# Nanobody swaps against a bacterial DUF3006 protein

The target is a bacterial protein containing a DUF3006 domain, and the sequence used may be only part of it.

Target sequence: MKKLPRIEVGYHAFARGAEEEFGAVRDVRPADKEIIVDVEDFGDVPVPLDAVEAVVEQKVIIDVSQLDEDVRQAIANAHRDEDYP

Starting nanobody (VHH): QVQLVESGGGSVQAGGSLRLSCVASGDTSRIVIMGWFRQAPGKEREGVAALIVRVGKTYYADSVKGRFTVSLDNAKNTVYLQMNSLKPEDTALYYCAATPLYYGDWYNPGRYDYWGQGTQVTVSA

Here is the predicted structure of the unmutated complex.
Amino acid sequence: MKKLPRIEVGYHAFARGAEEEFGAVRDVRPADKEIIVDVEDFGDVPVPLDAVEAVVEQKVIIDVSQLDEDVRQAIANAHRDEDYP
Amino acid sequence: QVQLVESGGGSVQAGGSLRLSCVASGDTSRIVIMGWFRQAPGKEREGVAALIVRVGKTYYADSVKGRFTVSLDNAKNTVYLQMNSLKPEDTALYYCAATPLYYGDWYNPGRYDYWGQGTQVTVSA
Repeated sequence: MKKLPRIEVGYHAFARGAEEEFGAVRDVRPADKEIIVDVEDFGDVPVPLDAVEAVVEQKVIIDVSQLDEDVRQAIANAHRDEDYP
Repeated sequence: QVQLVESGGGSVQAGGSLRLSCVASGDTSRIVIMGWFRQAPGKEREGVAALIVRVGKTYYADSVKGRFTVSLDNAKNTVYLQMNSLKPEDTALYYCAATPLYYGDWYNPGRYDYWGQGTQVTVSA
């Protein structure tokens, strides 16, 4: 069990090693052992607390390898300025 | 709260087409994904097609790829299922579903918060 600082709504979400956030914490659900992250240009997704690698300076660092492939793809595309129909 | 109302079901012969509509009303601004499910008598409810509202990304069950198309009209808050080349095996009660939270398994009915009442599709040999 990792000992992490408290996560709060509004913290920026980063994939491990990324220089830019892919989203922000929208809700914290301790009873379900997860946080809800608003992924840019996609929407709200649940992220298990076990996938949160670190919490530093109002940022959450997420090991995206623990997330579903469609969610990982959305995260990888979150900071690209692409038009979708 | 979100309400979903399906329409467009009916009876057709094999090879025919139908277009289902699902009108969403209420607090729809936070919906992330909308999908179509179906349930035939004696079978479990299964995912047919789904669409991510913001980007239009679509998903289809293998059994319907190339025959069915899901689409969205944002101005009318309406999702459609165009069903072509219908087969008797497509006979089922078809449901519209929606949720404000996407877990990554679009086909799983347990992930959807809002459901319509269903519309019957019957395909004769």

Residues are numbered sequentially along each chain, not by an antibody scheme. The target's site spans strands (Arg26, Arg29, Ile36 and Phe42 through Pro46), loops (Asp41, Asp68) and a helix (Asp70, Val71).

Every structure and binding effect here is a computer prediction, not a measurement. Each trial alters the working design, the best so far. At first that is the starting nanobody, which the model cannot place on the target with confidence.

## R54L

How does the R54L variant bind compared with the working design?

It is predicted to bind more weakly. The swap trades a CDR2 positive charge for a hydrophobic side chain, but neither version docks reliably, so contacts cannot explain the decline.

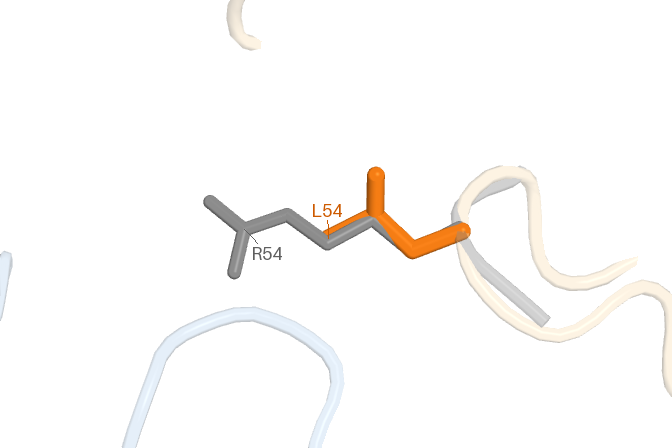
R54L in overlay, with old side chain gray and new orange; target residues, blue in close-ups, are too distant to appear. Here and below, any dashes link polar atoms that lie close in one sampled model; the discussion ignores those that don't recur across predictions.

## L101N

With L101N, is binding tightened or loosened?

Loosened, the model suggests. This CDR3 position turns from hydrophobic to polar while the pose stays uncertain, leaving the cause open.

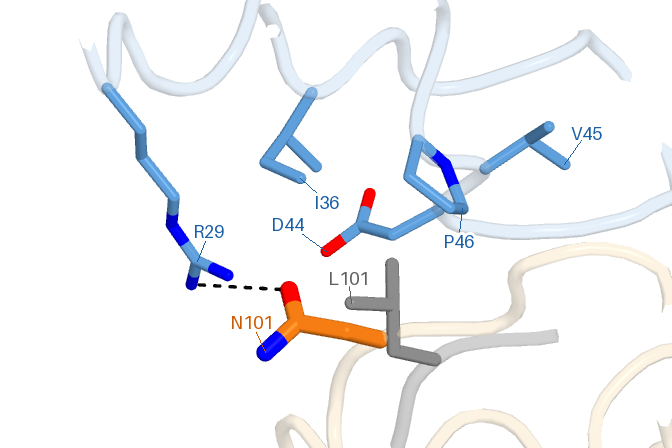
L101N with target Arg29, Ile36, Asp44 and Pro46.

## R30I + Y102R + Y103R

Should I expect R30I + Y102R + Y103R to boost binding?

No, expect a decline. CDR1 loses an arginine and two CDR3 tyrosines become arginines. Extra positive charge might seem suited to an acidic site, yet no dependable pose emerges.

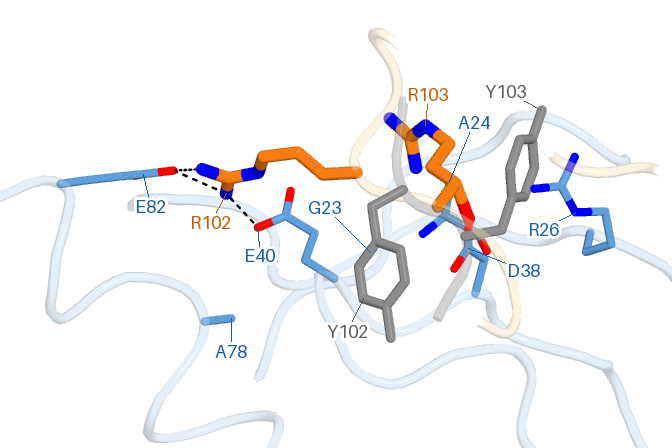
Y102R + Y103R in overlay, with target Arg26, Asp38, Glu40 and Glu82.

## R30M + R54S + Y59M

How does R30M + R54S + Y59M compare with the working design?

Predicted binding is about the same. This variant does settle on the target: its Ser54 rests against target Phe42 and hydrogen-bonds to that residue's backbone, while neither methionine makes a lasting contact. With no clear gain, the swaps are not kept.

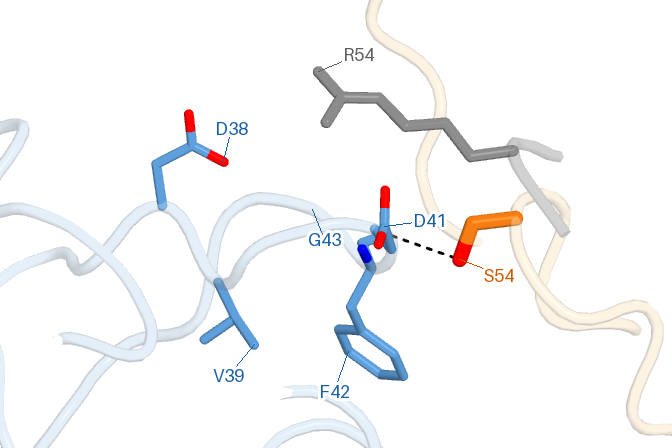
R54S with target Asp38, Asp41, Phe42 and Gly43.

## R30G + Y102Q + G104S

Does R30G + Y102Q + G104S tighten or loosen binding?

It loosens it, by the look of the prediction. CDR1 sheds a charge, and CDR3 loses an aromatic ring while gaining a serine. Placement remains uncertain, and no single swap can be blamed.

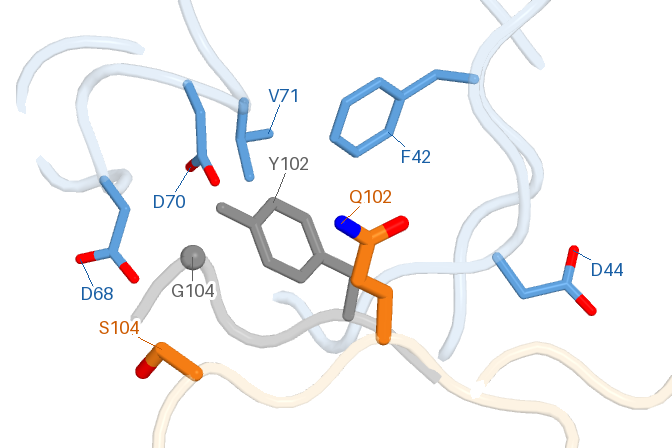
Y102Q + G104S with target Phe42, Asp44, Asp68 and Asp70.

## V55W

Is V55W likely to boost binding?

Yes, a boost is predicted. The nanobody now takes a definite pose, with Trp55 of CDR2 lying against target Phe42, Gln73, Ala74 and Asn77. The broad ring plausibly helps anchor this version by covering more surface. The variant becomes the working design.

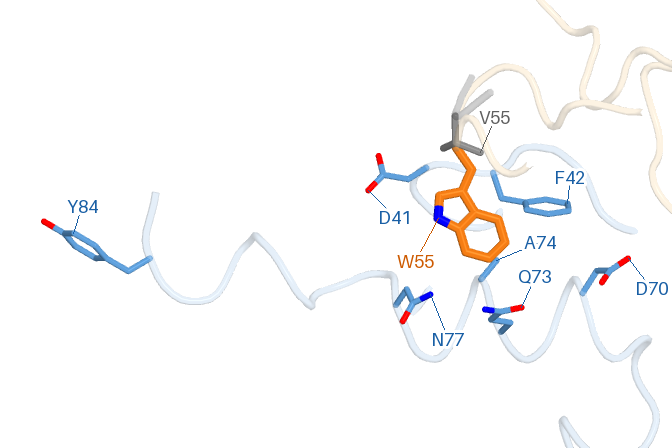
V55W with target Phe42, Gln73, Ala74 and Asn77.

## V32I

How does the V32I variant bind relative to the working design?

Far more weakly, the model predicts. Val32 in CDR1 sits against target Phe42 and Gly43, and with isoleucine the pose becomes unreliable. One extra carbon may be too much so near the target's backbone.

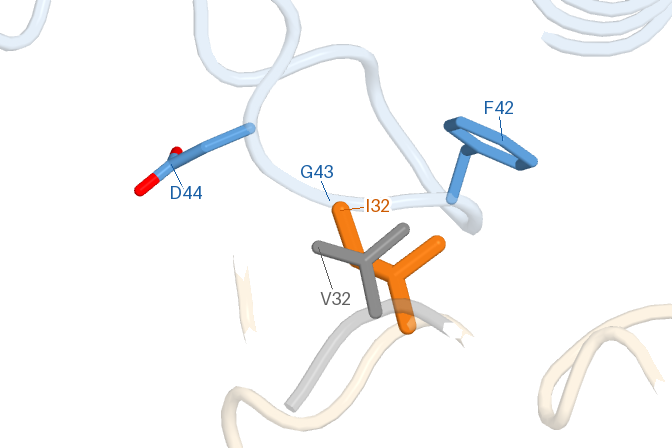
V32I with target Phe42, Gly43 and Asp44.

## K57G + Y102L + D105Y

With K57G + Y102L + D105Y, is binding tightened or loosened?

Greatly loosened in the prediction, with no trustworthy pose left. In the working design, Lys57 hydrogen-bonds to target Gln73. Tyr102 touches target Phe42, Asp70 and Val71, hydrogen-bonds to Asp70 and pairs backbone to backbone with Asp44. Replacing the nanobody's Asp105 removes a like charge near target Asp68, but any relief seems outweighed.

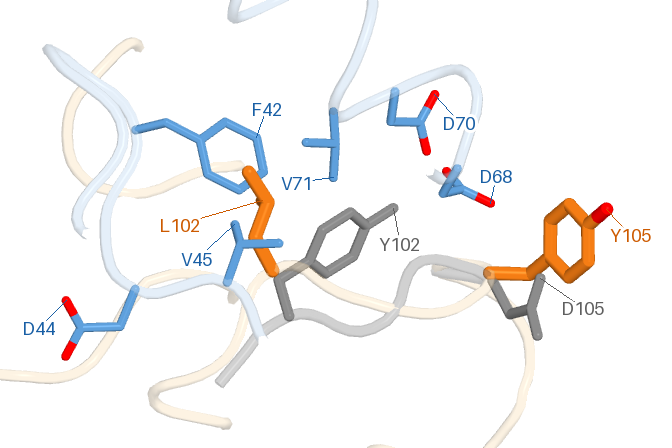
Y102L + D105Y overlaid on the earlier pose, with target Phe42, Asp44, Asp68 and Asp70.

## L101G

Should I expect L101G to improve binding?

No, expect a steep decline. Leu101 nestles against target Ile36, Asp44 and Pro46, whereas the glycine variant cannot be placed confidently. Glycine probably leaves that partly hydrophobic patch uncovered and may make CDR3 floppier.

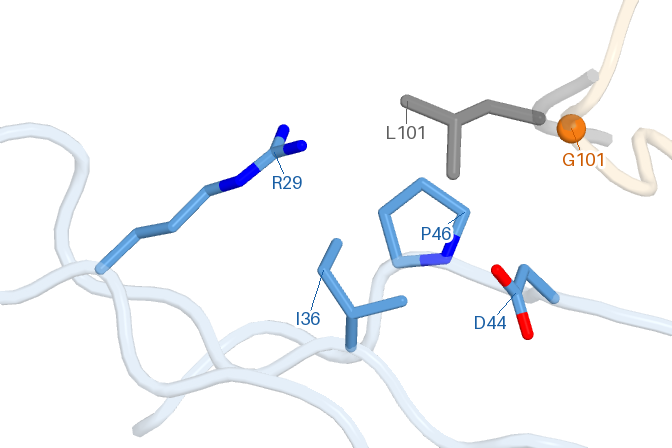
L101G overlaid on the earlier pose, with target Ile36, Asp44 and Pro46.

## I52L + W55I + D105L

How does I52L + W55I + D105L bind next to the working design?

It is modelled as much weaker, and its placement is uncertain. Ile52 and Trp55 both lean on target Phe42, with Trp55 also reaching Gln73, Ala74 and Asn77. Reshaping both may cost more than is gained by removing Asp105's charge near target Asp68.

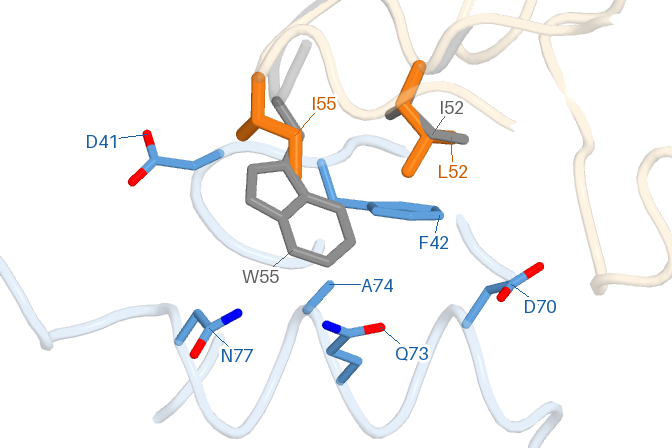
I52L + W55I overlaid on the earlier pose, with target Phe42, Gln73, Ala74 and Asn77.

## R54I + Y103F + G104R

Is binding tightened or loosened by R54I + Y103F + G104R?

Sharply loosened, the model indicates, and the pose dissolves. Arg54 forms a salt bridge with target Asp38 and lies along Asp41 and Phe42. Tyr103 rests on target Pro46, while Gly104 only grazes Asp68. Losing the salt bridge or crowding position 104 could each be responsible.

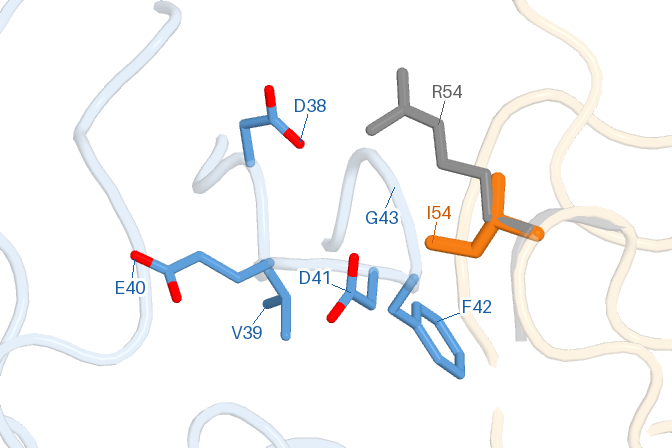
R54I overlaid on the earlier pose, with target Asp38, Asp41 and Phe42.

## R54H

Can I expect a boost from R54H?

No, a large drop is predicted, with no reliable pose. Histidine is shorter than arginine and mostly uncharged, so it probably cannot maintain the salt bridge to target Asp38. This lone swap suggests that the working design depends on Arg54.

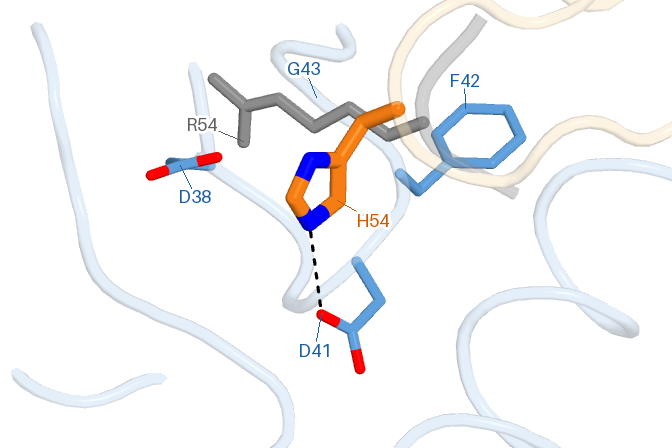
R54H with target Asp38, Asp41 and Phe42.

## V32D + R54L + D105S

How does the V32D + R54L + D105S variant compare?

Its computed binding is far weaker, and its position is unresolved. A charge replaces the valine touching target Phe42 and Gly43, and leucine cannot reproduce Arg54's salt bridge. Either could outweigh removing Asp105's likely repulsion of target Asp68.

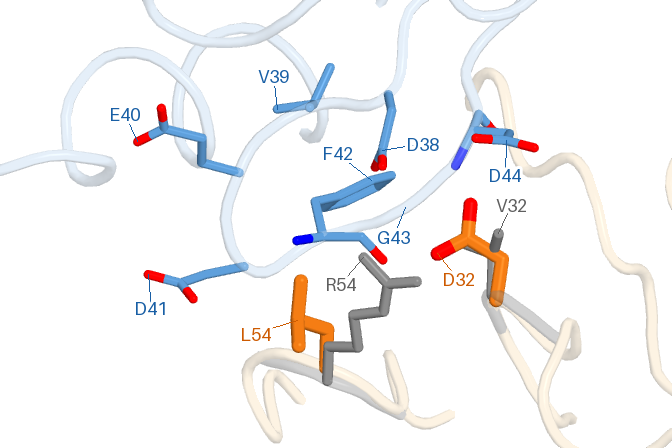
V32D + R54L overlaid on the earlier pose, with target Asp38, Phe42, Gly43 and Asp44.

## L101S + Y102F + Y103F

With L101S + Y102F + Y103F, does binding tighten or loosen?

It is predicted to loosen greatly, leaving no dependable pose. Serine offers less to target Ile36 and Pro46 than leucine does. Both phenylalanines keep a ring, but Phe102 lacks the hydroxyl that likely bonds to target Asp70. These effects cannot be separated here.

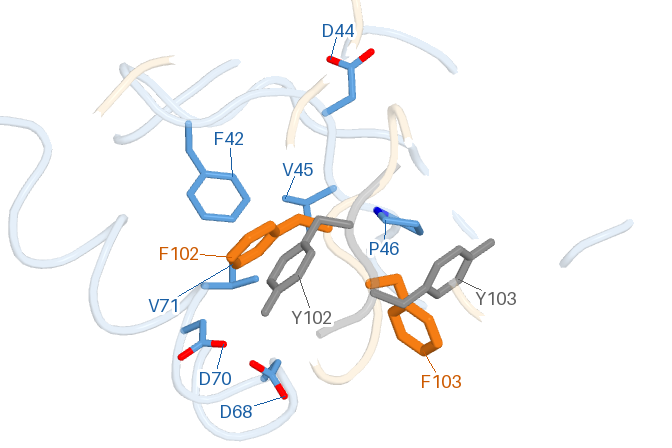
Y102F + Y103F overlaid on the earlier pose, with target Phe42, Pro46 and Asp70.

## W55V + G104S + G110S

Should I expect W55V + G104S + G110S to boost binding?

Yes, a large boost is predicted, and all three swaps enter the working design. Val55 keeps only the contact with target Phe42. Ser104 sits against target Asp68, which glycine merely brushed, while position 110 stays clear of the target.

Elsewhere, the nanobody's Tyr102 gains contacts with target Val45 and Asp68, and its Asp105 no longer lies near Asp68. Its Val32 loses touch with target Phe42, and its Tyr59 stops resting against Asp70.

Because Val55 simply restores the starting residue, the advance over the start comes from one or both serines. They may steady CDR3 by replacing flexible glycines, though neither is tested alone.

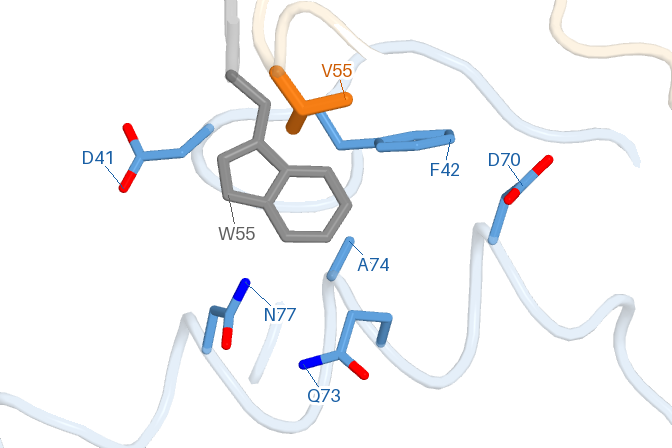
W55V with target Phe42, Gln73, Ala74 and Asn77.

## T28I + V55I + S110E

How does T28I + V55I + S110E bind compared with the working design?

About equally well, by prediction. Ile55 meets target Phe42 just as valine does, and positions 28 and 110 make no lasting contact before or after. The swaps are not carried forward.

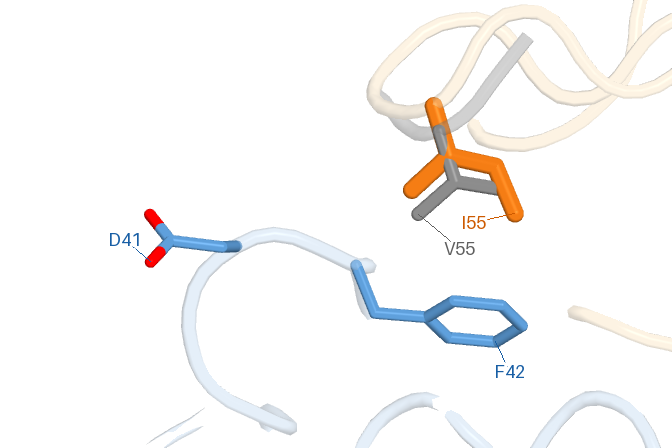
V55I with target Asp41 and Phe42.

## R30D + K57M + Y102K

Does R30D + K57M + Y102K tighten or loosen binding?

It loosens predicted binding greatly. Arg30 lies against the like-charged target Arg26 but forms a salt bridge with Asp44, whereas Asp30 holds no steady contact. Met57 still touches target Asp70, without Lys57's salt bridge.

Lys102 makes its own salt bridge to target Asp70 and retains the Phe42 contact and backbone bond to Asp44, but gives up tyrosine's packing against Val45, Asp68, Asp70 and Val71. The nanobody's Leu101 also leaves target Pro46. New contacts from Tyr59 to target Asp70 and Tyr103 to target Arg29 apparently cannot compensate.

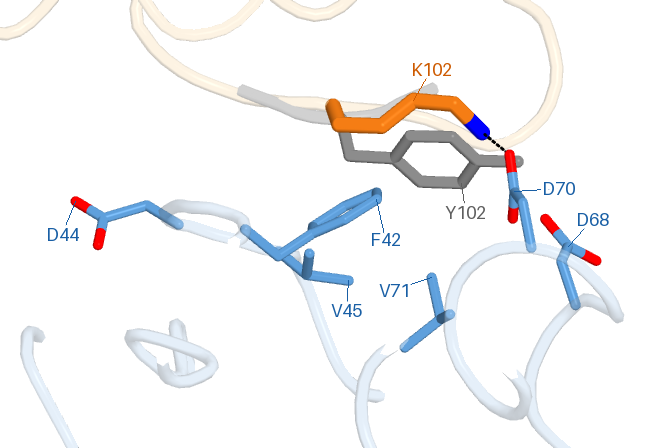
Y102K with target Phe42, Asp44, Asp70 and Val71.

## The final design

The best design overall comes from W55V + G104S + G110S and differs from the start only by G104S + G110S. It has a confidently modelled interface and far stronger predicted binding than the start.

Final sequence: QVQLVESGGGSVQAGGSLRLSCVASGDTSRIVIMGWFRQAPGKEREGVAALIVRVGKTYYADSVKGRFTVSLDNAKNTVYLQMNSLKPEDTALYYCAATPLYYSDWYNPSRYDYWGQGTQVTVSA

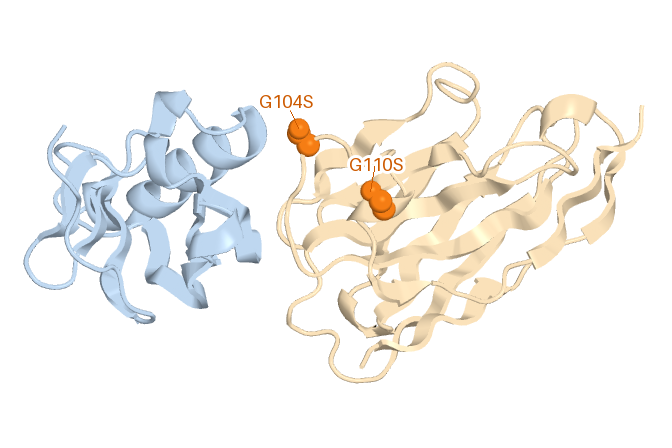
The final complex, with target pale blue, nanobody pale orange and side chains differing from the start as orange spheres.

## What does this target want from a binder?

The predictions favor covering the target's hydrophobic spots while pairing with the aspartates around them. In CDR3, that means leucine at 101 against target Ile36 and Pro46, tyrosine at 103 on Pro46, and a small serine at 104 beside Asp68. Tyr102 reaches most widely, spanning target Phe42, Val45 and Val71 while hydrogen-bonding to Asp44 and Asp70.

In CDR2, Ile52 and a valine or isoleucine at 55 cover target Phe42. In CDR1, a compact Val32 fits against Gly43. Positive side chains complete the interface: Arg30 pairs with target Asp44, Arg54 with Asp41, and Lys57 with Asp70, which also takes a hydrogen bond from the nanobody's Tyr59.

Single swaps argue against enlarging Val32, shrinking Leu101 or making it polar, and replacing Arg54 with leucine or histidine. Every variant lacking Tyr102 also fares worse in the model, though always alongside other swaps, so the predictions favor keeping that tyrosine over trading it for another positive charge.